# Side-chain swaps in an antibody Fv against acyl carrier protein 2

A lone arginine stands among the aspartates and glutamates of the modelled antibody site on bacterial acyl carrier protein 2. Every structure and binding outcome described here comes from computation, not experiment.

Target sequence: MTETEILERIRSIFQENFAIDPARVTPEAHLFEELDLDSIDAVDLAIKLQEMTGRRIKPEEFKSVRTVGDVIGAVQSLLAA

Starting Fv: VH: QVQLVQSGAEVKKPGASVKVSCKASGYTFTRYFIHWVRQAPGQGLEWMGRIKPRSGSTKYAPRLQDRVTMTRDTSTSTVYMELSSLRSEDTAVYYCARDLRSPSLTFDVWGQGTTVTVSS VL: DVVMTQSPLSLPVTLGQPASISCKSSQSLLVSPGVNFLNWFQQRPGQSPRRLIYKASIRASGVPDRFSGSGSGTDFTLKISRVEAEDVGVYYCMQNPKRRYTFGQGTRLEIK

Predicted structure:
Amino acid sequence: MTETEILERIRSIFQENFAIDPARVTPEAHLFEELDLDSIDAVDLAIKLQEMTGRRIKPEEFKSVRTVGDVIGAVQSLLAA
Amino acid sequence: QVQLVQSGAEVKKPGASVKVSCKASGYTFTRYFIHWVRQAPGQGLEWMGRIKPRSGSTKYAPRLQDRVTMTRDTSTSTVYMELSSLRSEDTAVYYCARDLRSPSLTFDVWGQGTTVTVSS
Amino acid sequence: DVVMTQSPLSLPVTLGQPASISCKSSQSLLVSPGVNFLNWFQQRPGQSPRRLIYKASIRASGVPDRFSGSGSGTDFTLKISRVEAEDVGVYYCMQNPKRRYTFGQGTRLEIK
């Protein structure tokens, strides 16, 4: 998947599951500070990313993720492996 | 119809605490966030913080975070804001307002306000 | 925090004439091309605030078309094309793309 395709899938996830306006979901957007995700939301996001990639995501892999760009990078890494 | 109904006016002495309630109706309580905004006499609006009813997660304005606590009771669709160590400058009207992370739904509904008077 | 600065703070207007209120933010409110998360609220005397405009320029449901919002980045304007008696009150801008919501100081609109 291209970076653009990944971002559009992430935007759909954020809109459908967290009611976040897609315009807010840019690579620079901070997940917790700007998009106001909490630990429950982070678990829900991880589940949706596993459905999207078909790969298991460990909690420690999510600890360093802070921006939407970090999520894109994590998805790219999972798909390349 | 969508409503936020707040508890009645309070008169408190300095050093006391106040707990204001905000009861939601007409929508799915756990879907929206509730924010608290206060307004001192003759002054503007000051954001105090917000609570997510689904998780209980809170964020507070830094100036207030040591004195404010927000909680919720999902069984009664009610949020509470408690402010401790009250001072005269805490005299204000306290509003709750609902929010979702979509601008079209941010602060679209406000409570009627609760007057808190702190006097010696 | 993002500081929101309104001008004027007091706005006397002749009934039927236009009014214009400025709001400036200390940081850009642009979240994507053409999209700014800037809100305008009206507070009539003795009432709770009422939302007028979101995304800088979109009128909320039930808001008369004499109200319009414009601007981008750090500079925003609320306009009332013809002021009516019911428009008396205080107008606030507010930003919400950042971590904490902040309001402008308010602009008191009065009929002179």
């Amino acid at each position: 998947m291209t970076e653009t395709e990944i971002l559009e899938r992430i935007r759909s996830i954020f809109q459908e599951n967290f009611a976040i306006d897609p315009a807010r979901v840019t690579p620079e957007a901070h997940l917790f500070e700007e998009l106001d995700l909490d630990s429950i939301d982070a678990v829900d996001l991880a589940i949706k990313l596993q459905e999207m990639t078909g790969r298991r995501i460990k909690p420690e892999e999510f600890k360093s993720v802070r921006t939407v760009g970090d999520v894109i990078g994590a998805v790219q890494s999972l798909l390349a492996a | 119809q969508v409503q936020l109904v707040q508890s009645g006016a309070e008169v408190k002495k300095p050093g006391a605490s106040v707990k204001v309630s905000c009861k939601a109706s007409g929508y799915t309580f756990t879907r929206y966030f509730i924010h608290w905004v206060r307004q001192a006499p003759g002054q503007g609006l000051e954001w105090m913080g917000r609570i997510k009813p689904r998780s209980g997660s809170t964020k507070y304005a830094p100036r207030l975070q040591d004195r404010v606590t927000m909680t919720r009771d999902t069984s009664t669709s009610t949020v509470y804001m408690e402010l401790s160590s009250l001072r005269s400058e805490d005299t204000a009207v306290y509003y709750c307002a609902r929010d979702l992370r979509s601008p079209s739904l941010t602060f679209d509904v406000w409570g009627q306000g609760t007057t808190v008077t702190v006097s010696s | 925090d993002v500081v929101m600065t309104q001008s004027p703070l007091s706005l006397p207007v002749t009934l039927g004439q236009p009014a214009s209120i400025s709001c400036k933010s200390s940081q850009s409110l642009l979240v994507s091309p053409g999209v700014n998360f800037l809100n305008w609220f009206q507070q009539r005397p003795g009432q709770s605030p009422r939302r007028l405009i979101y995304k800088a320029s979109i009128r909320a449901s039930g808001v008369p078309d004499r109200f319009s919002g414009s601007g981008s980045g750090t500079d925003f304007t609320l306009k009332i094309s013809r002021v009516e008696a019911e428009d008396v009150g205080v107008y606030y801008c507010m930003q919400n793309p950042k971590r904490r919501y902040t309001f402008g100081q308010g602009t008191r609109l009065e009929i002179k």

The prefixes H: and L: mark the binder's heavy and light chains, and unprefixed residues belong to the target. Numbering runs sequentially along each chain and follows no antibody scheme. Each candidate is made from the running best, initially the starting Fv, and compared with it.

## 1. H:Ser55

Grafting H:serine 55 to arginine onto the running best loosens its predicted grip on the target. The CDR-H2 serine hydrogen-bonds to Asp38, whereas the variant cannot be placed reliably. Arginine may be too bulky here, despite its complementary charge.

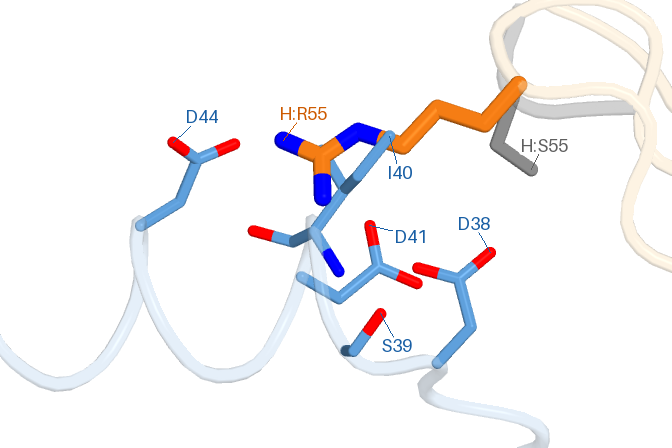
H:serine 55 (gray) to arginine (orange), overlaid on the earlier pose, with target residues including Asp38, Asp41 and Asp44 in blue. Only one of the repeated predictions is pictured each time, with dashes for its possible hydrogen bonds; the text follows the consensus of the predictions, so the two can differ.

## 2. L:Arg99

With L:arginine 99 to alanine, predicted binding is roughly preserved. This CDR-L3 position trades contact with Glu33 for contact with Asp36, and the L:Asn96 backbone gains a hydrogen bond to Arg24. The long side chain appears dispensable, but the swap is not carried forward.

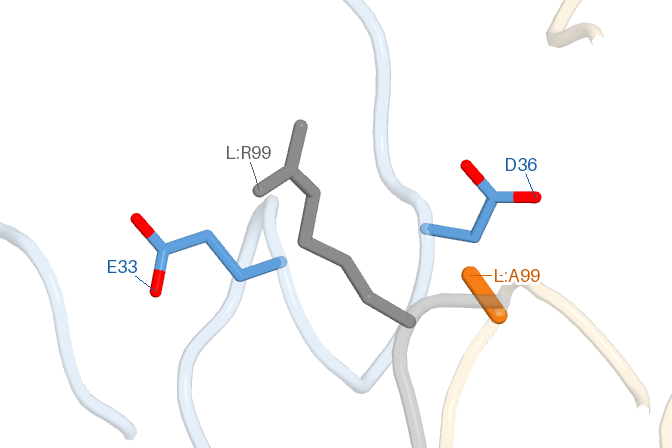
L:arginine 99 to alanine, with Glu33 and Asp36.

## 3. H:Arg54 and L:Ser32

The modelled interaction between the target and the variant carrying H:arginine 54 to tyrosine and L:serine 32 to valine suffers badly. The CDR-H2 arginine forms salt bridges with Asp41 and Asp44, and the CDR-L1 serine grazes Ala23. The variant has no dependable pose, and lost charge, added bulk or both could be responsible.

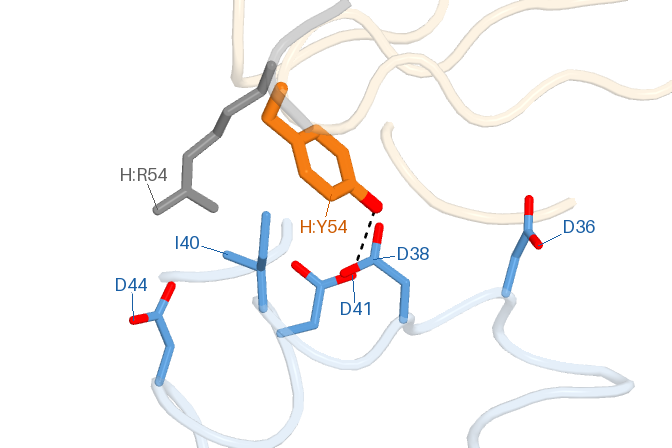
H:arginine 54 to tyrosine, with Asp38, Asp41 and Asp44.

## 4. L:Ser32

Introducing L:serine 32 to phenylalanine sharply decreases predicted affinity. Serine only brushes Ala23, yet with phenylalanine no reliable binding mode emerges. There may be little room for a ring beside this target helix.

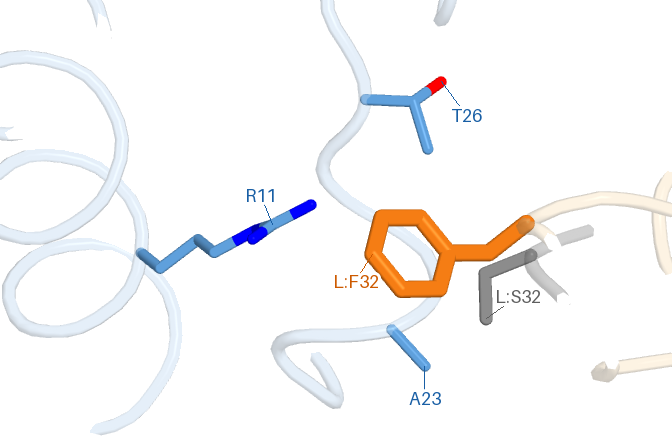
L:serine 32 to phenylalanine, with Arg11, Ala23 and Thr26.

## 5. H:Ser55 and L:Phe37

Grafting H:serine 55 to tyrosine and L:phenylalanine 37 to arginine onto the running best greatly loosens its modelled grip. The swaps replace a small hydrogen-bond partner of Asp38 and a CDR-L1 ring resting against Asp21 and Arg24. The new pose is uncertain, so crowding at Asp38 and repulsion from Arg24 are only possible explanations.

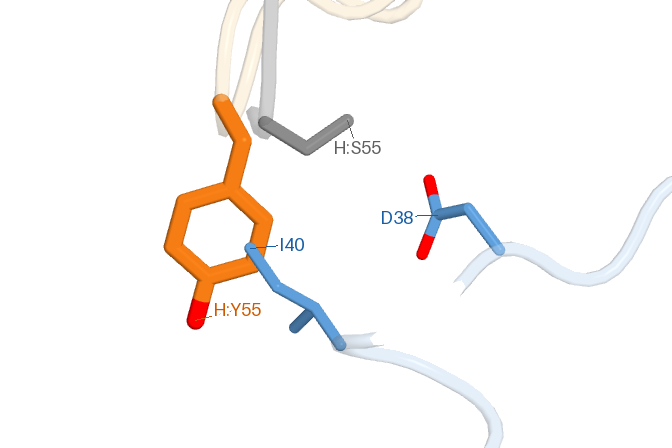
H:serine 55 to tyrosine, overlaid on the earlier pose, with Asp38 and Ile40.

## 6. H:Ser57

With H:serine 57 to alanine, computed binding is about the same. Contact between this CDR-H2 position and Asp38 becomes marginal, suggesting that the hydroxyl adds little in this background. The starting Fv remains the running best.

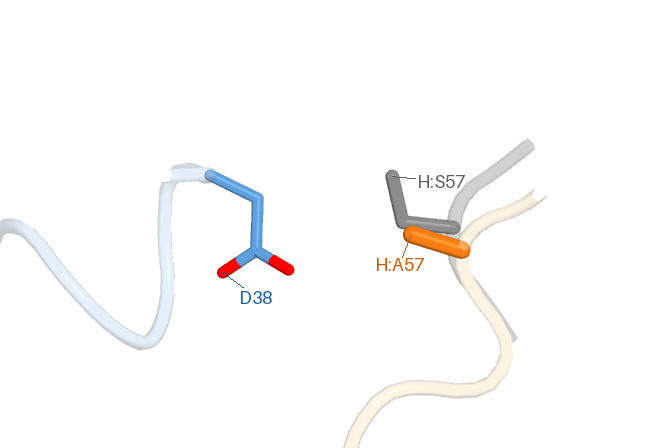
H:serine 57 to alanine, with Asp38.

## 7. L:Asn96 and L:Pro97

The predicted interaction between the target and the variant carrying L:asparagine 96 to aspartate and L:proline 97 to leucine benefits. Where asparagine only grazes Arg24, aspartate forms a salt bridge with it and hydrogen-bonds to it through the backbone. Leucine, like proline, makes only glancing contacts.

Elsewhere, H:Arg101 gains a main-chain hydrogen bond with Asp21 while nearing the like-charged Arg24, H:Ser57 replaces H:Ser55 as a partner of Asp38, and H:Arg54 loses its salt bridges. Pairing with Arg24 plausibly helps, but this candidate does not separate the CDR-L3 swaps. Both are carried forward.

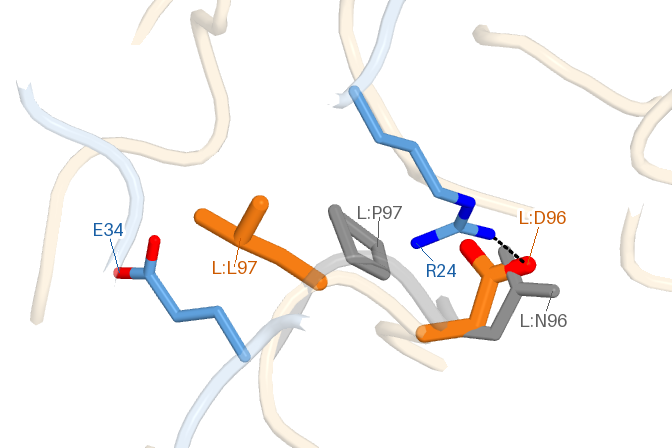
L:asparagine 96 to aspartate and L:proline 97 to leucine, with Arg24 and Glu34.

## 8. H:Arg101

Introducing H:arginine 101 to lysine decreases expected affinity. The CDR-H3 arginine hydrogen-bonds to the backbones of Asp21 and Glu34. Lysine instead pairs with Asp36, and the H:Ser104 backbone loses its bond to Asp21. Arginine's shape and hydrogen bonding seem to matter beyond its charge.

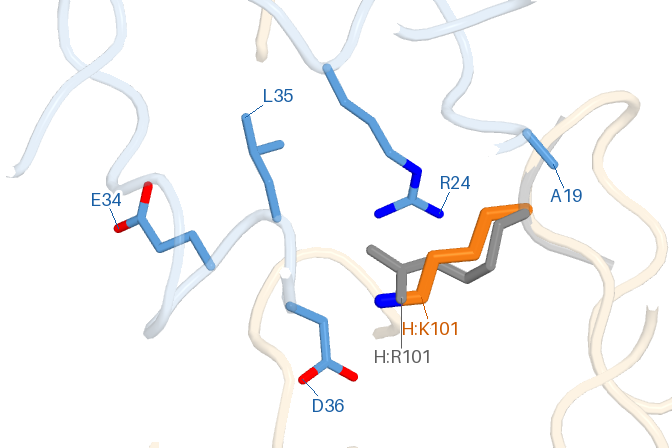
H:arginine 101 to lysine, with Arg24, Glu34, Leu35 and Asp36.

## 9. H:Arg50 and L:Phe37

Grafting H:arginine 50 to asparagine and L:phenylalanine 37 to arginine onto the running best severely weakens its predicted hold. The first swap removes a CDR-H2 charge paired with Asp36, and the second puts a positive charge where a ring lies against Arg24. Either could be costly, and no trustworthy pose is available to distinguish them.

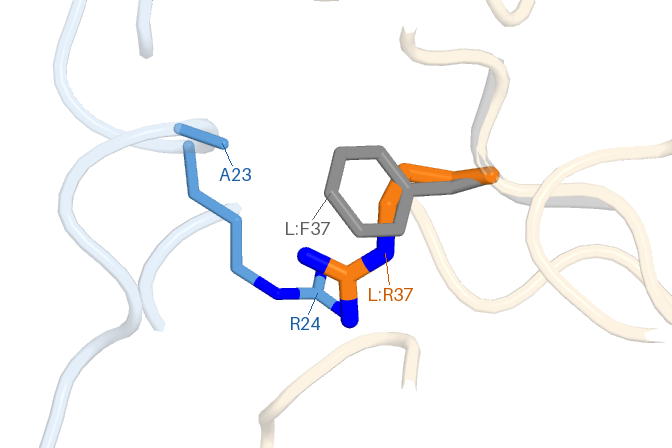
L:phenylalanine 37 to arginine, overlaid on the earlier pose, with Ala23 and Arg24.

## 10. L:Ser32

With L:serine 32 to leucine, modelled binding is diminished. Leucine settles against Ala23, which serine only skims, but H:Ser57 loses its bond to Asp38 and L:Arg99 leaves Phe32. As with valine and phenylalanine, a larger hydrophobic residue accompanies a poorer result, perhaps because it shifts the interface.

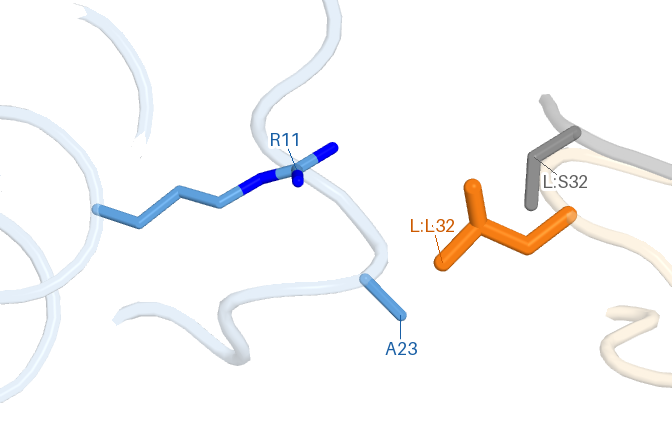
L:serine 32 to leucine, with Arg11 and Ala23.

## 11. L:Lys98

The computed interaction between the target and the L:lysine 98 to asparagine variant suffers. The CDR-L3 lysine lies along Glu34 and forms a salt bridge with it, while the shorter, neutral asparagine keeps no stable contact. H:Arg54 regains its bridges to Asp41 and Asp44, apparently without making up the loss.

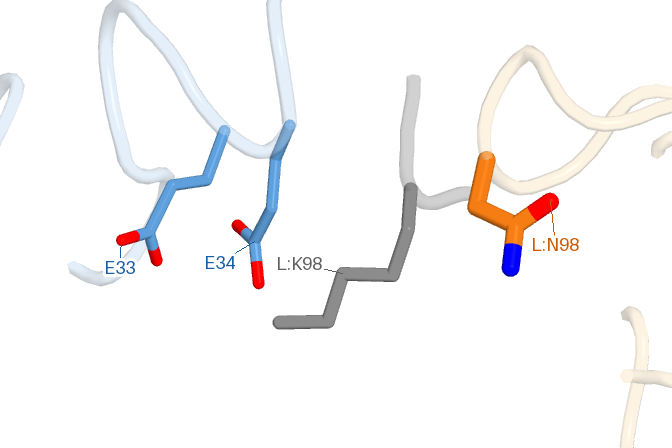
L:lysine 98 to asparagine, with Glu33 and Glu34.

## 12. H:Arg50 and H:Ser104

Introducing H:arginine 50 to leucine and H:serine 104 to aspartate lowers predicted affinity. The arginine's salt bridge to Asp36 disappears, as do the CDR-H3 serine's hydrogen bonds to Asp21 and Arg24. Neither replacement engages the target steadily. Leucine cannot pair with a carboxylate, and aspartate may be repelled by Asp21, but their separate costs are unknown.

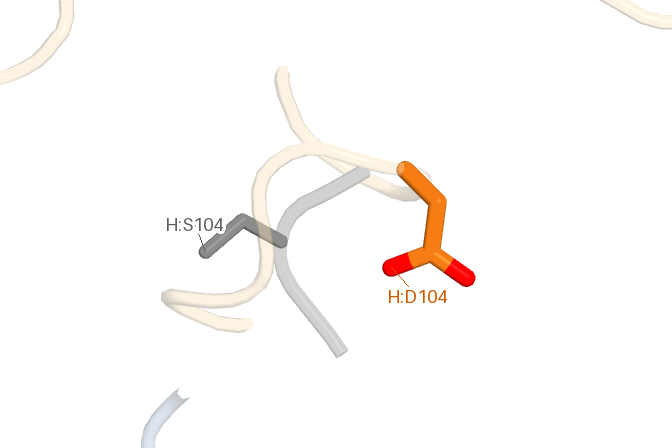
H:serine 104 to aspartate, with the earlier binder overlaid on the new pose and no target residue near enough to draw.

## 13. L:Asp96

Grafting L:aspartate 96 to glutamine onto the running best loosens its expected grip. The backbone hydrogen bond to Arg24 survives, but the salt bridge does not. Although heavy-chain contacts also shift, this single swap supports a role for the negative charge itself.

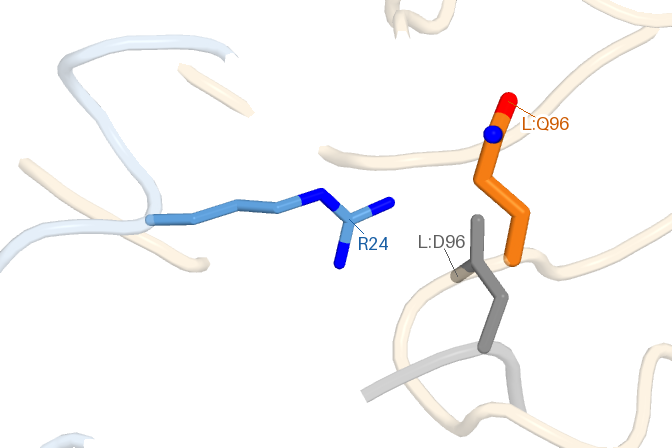
L:aspartate 96 to glutamine, with Arg24.

## 14. H:Ser102 and L:Phe37

With H:serine 102 to glutamate and L:phenylalanine 37 to leucine, predicted binding is greatly diminished. The CDR-H3 serine fits against Ala19 and Ile20, whereas glutamate brings a negative charge close to Asp21, which loses its hydrogen bonds with H:Ser104. Leucine still contacts Arg24. Repulsion is a likely contributor, though losing the ring may also matter.

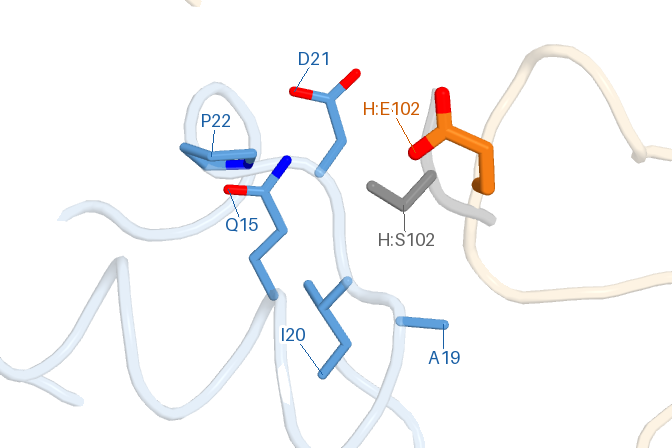
H:serine 102 to glutamate, with Ala19, Ile20 and Asp21.

## 15. H:Pro103

The modelled interaction between the target and the H:proline 103 to lysine variant benefits greatly, and this candidate becomes the running best. Both residues only graze Asp21, so direct contacts do not explain the gain. Nearby, H:Arg101 now rests on Arg24 and L:Phe37 on Ala23, while H:Ser102 and H:Ser104 lose some contact. Releasing proline's constraint on CDR-H3, or adding positive charge near an acidic surface, might help.

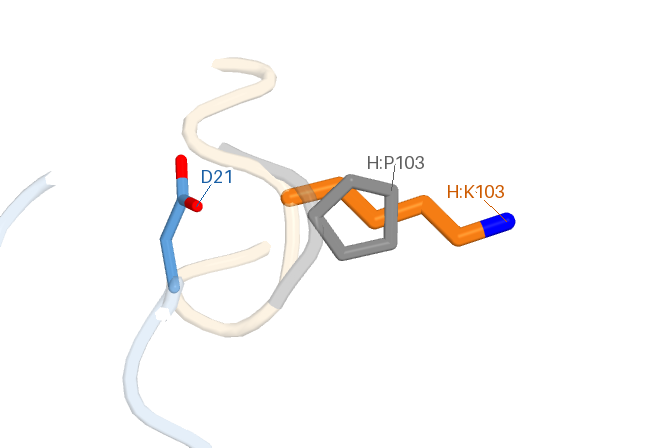
H:proline 103 to lysine, with Asp21.

## 16. L:Lys98

Introducing L:lysine 98 to asparagine into the new running best decreases its computed affinity. This time asparagine stays against Glu34, and only the salt bridge is lost. Together with candidate 11, this points to charge as lysine's useful feature.

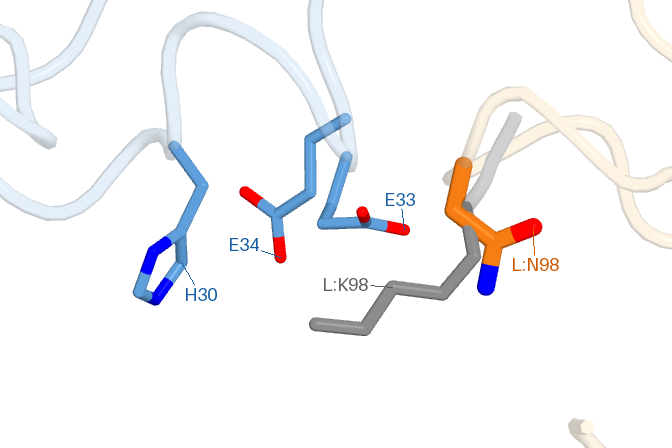
L:lysine 98 to asparagine, with His30, Glu33 and Glu34.

## 17. H:Lys52

Grafting H:lysine 52 to isoleucine onto the running best weakens its predicted hold. The CDR-H2 lysine forms salt bridges with Asp38 and Asp41 and donates a hydrogen bond to the Asp36 backbone. Isoleucine makes no lasting contact, presumably because a hydrocarbon offers little to this acidic cluster.

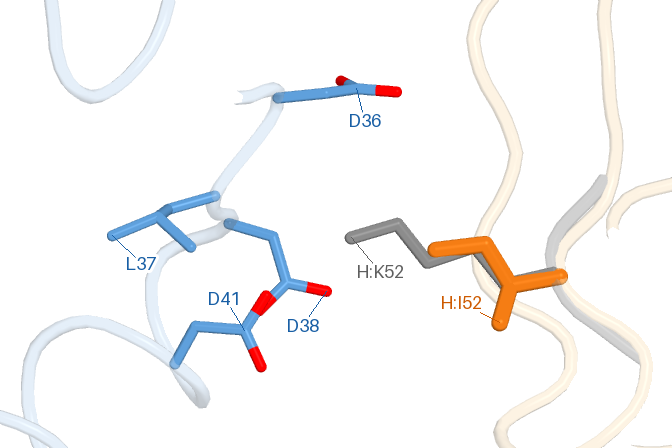
H:lysine 52 to isoleucine, with Asp36, Asp38 and Asp41.

## 18. L:Arg99

With L:arginine 99 to serine, predicted binding is enhanced, and the swap is kept. Serine gives up arginine's contacts with Phe32 and its salt bridge to Glu33. It retains the main-chain bond with Glu33 and the contact with Asp36, and its hydroxyl bonds to the Glu33 backbone. H:Lys59 now reaches the Phe32 backbone and pairs with Asp36, perhaps using the vacated space. Alanine's neutral result in candidate 2 suggests that the hydroxyl or the intervening swaps also matter.

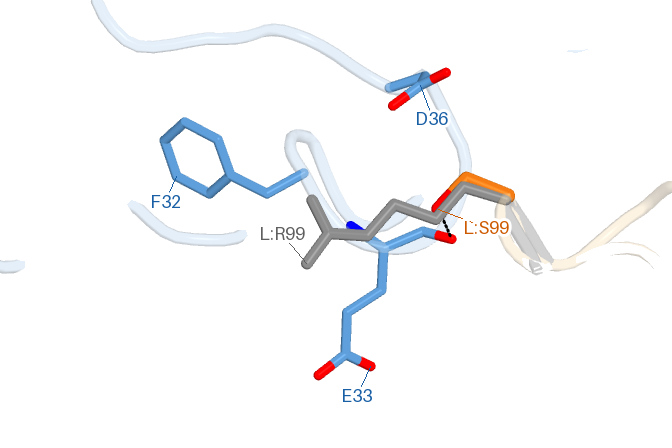
L:arginine 99 to serine, with Phe32, Glu33 and Asp36.

## The resulting design

Candidate 18 is the overall best, with predicted binding far better than that of the starting Fv. It carries H:proline 103 to lysine, L:asparagine 96 to aspartate, L:proline 97 to leucine and L:arginine 99 to serine.

Final Fv: VH: QVQLVQSGAEVKKPGASVKVSCKASGYTFTRYFIHWVRQAPGQGLEWMGRIKPRSGSTKYAPRLQDRVTMTRDTSTSTVYMELSSLRSEDTAVYYCARDLRSKSLTFDVWGQGTTVTVSS VL: DVVMTQSPLSLPVTLGQPASISCKSSQSLLVSPGVNFLNWFQQRPGQSPRRLIYKASIRASGVPDRFSGSGSGTDFTLKISRVEAEDVGVYYCMQDLKSRYTFGQGTRLEIK

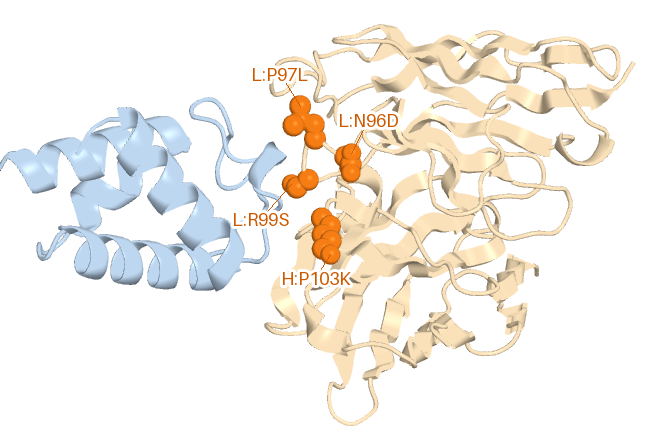
The final complex, with the target pale blue, the binder pale orange and side chains that differ from the start as orange spheres.

## What the target wants from a binder

The predictions favor precisely placed charges: H:Lys52 at Asp38 and Asp41, L:Lys98 at Glu34, and L:Asp96 opposite Arg24. H:Arg50 and H:Lys59 also pair with Asp36, and L:Lys55 with Asp21, though no candidate isolates their contributions. The salt bridges of H:Arg54 are a poor guide, since they appear in several lower-ranked candidates and not in the best.

Along Ala19 to Arg24, the preferred design has arginine rather than lysine at H:101, lysine rather than proline at H:103, small polar residues at H:102 and H:104, and an aromatic ring at L:37. The evidence for the last three comes only from paired swaps. At L:99, the favored residue is a serine that hydrogen-bonds to the Glu33 backbone.

The predictions disfavor bulk at L:32 and H:55 and neutral replacements at H:52, L:96 and L:98. More tentatively, they argue against acidic residues near Asp21 and against arginine at L:37, beside the target's own Arg24.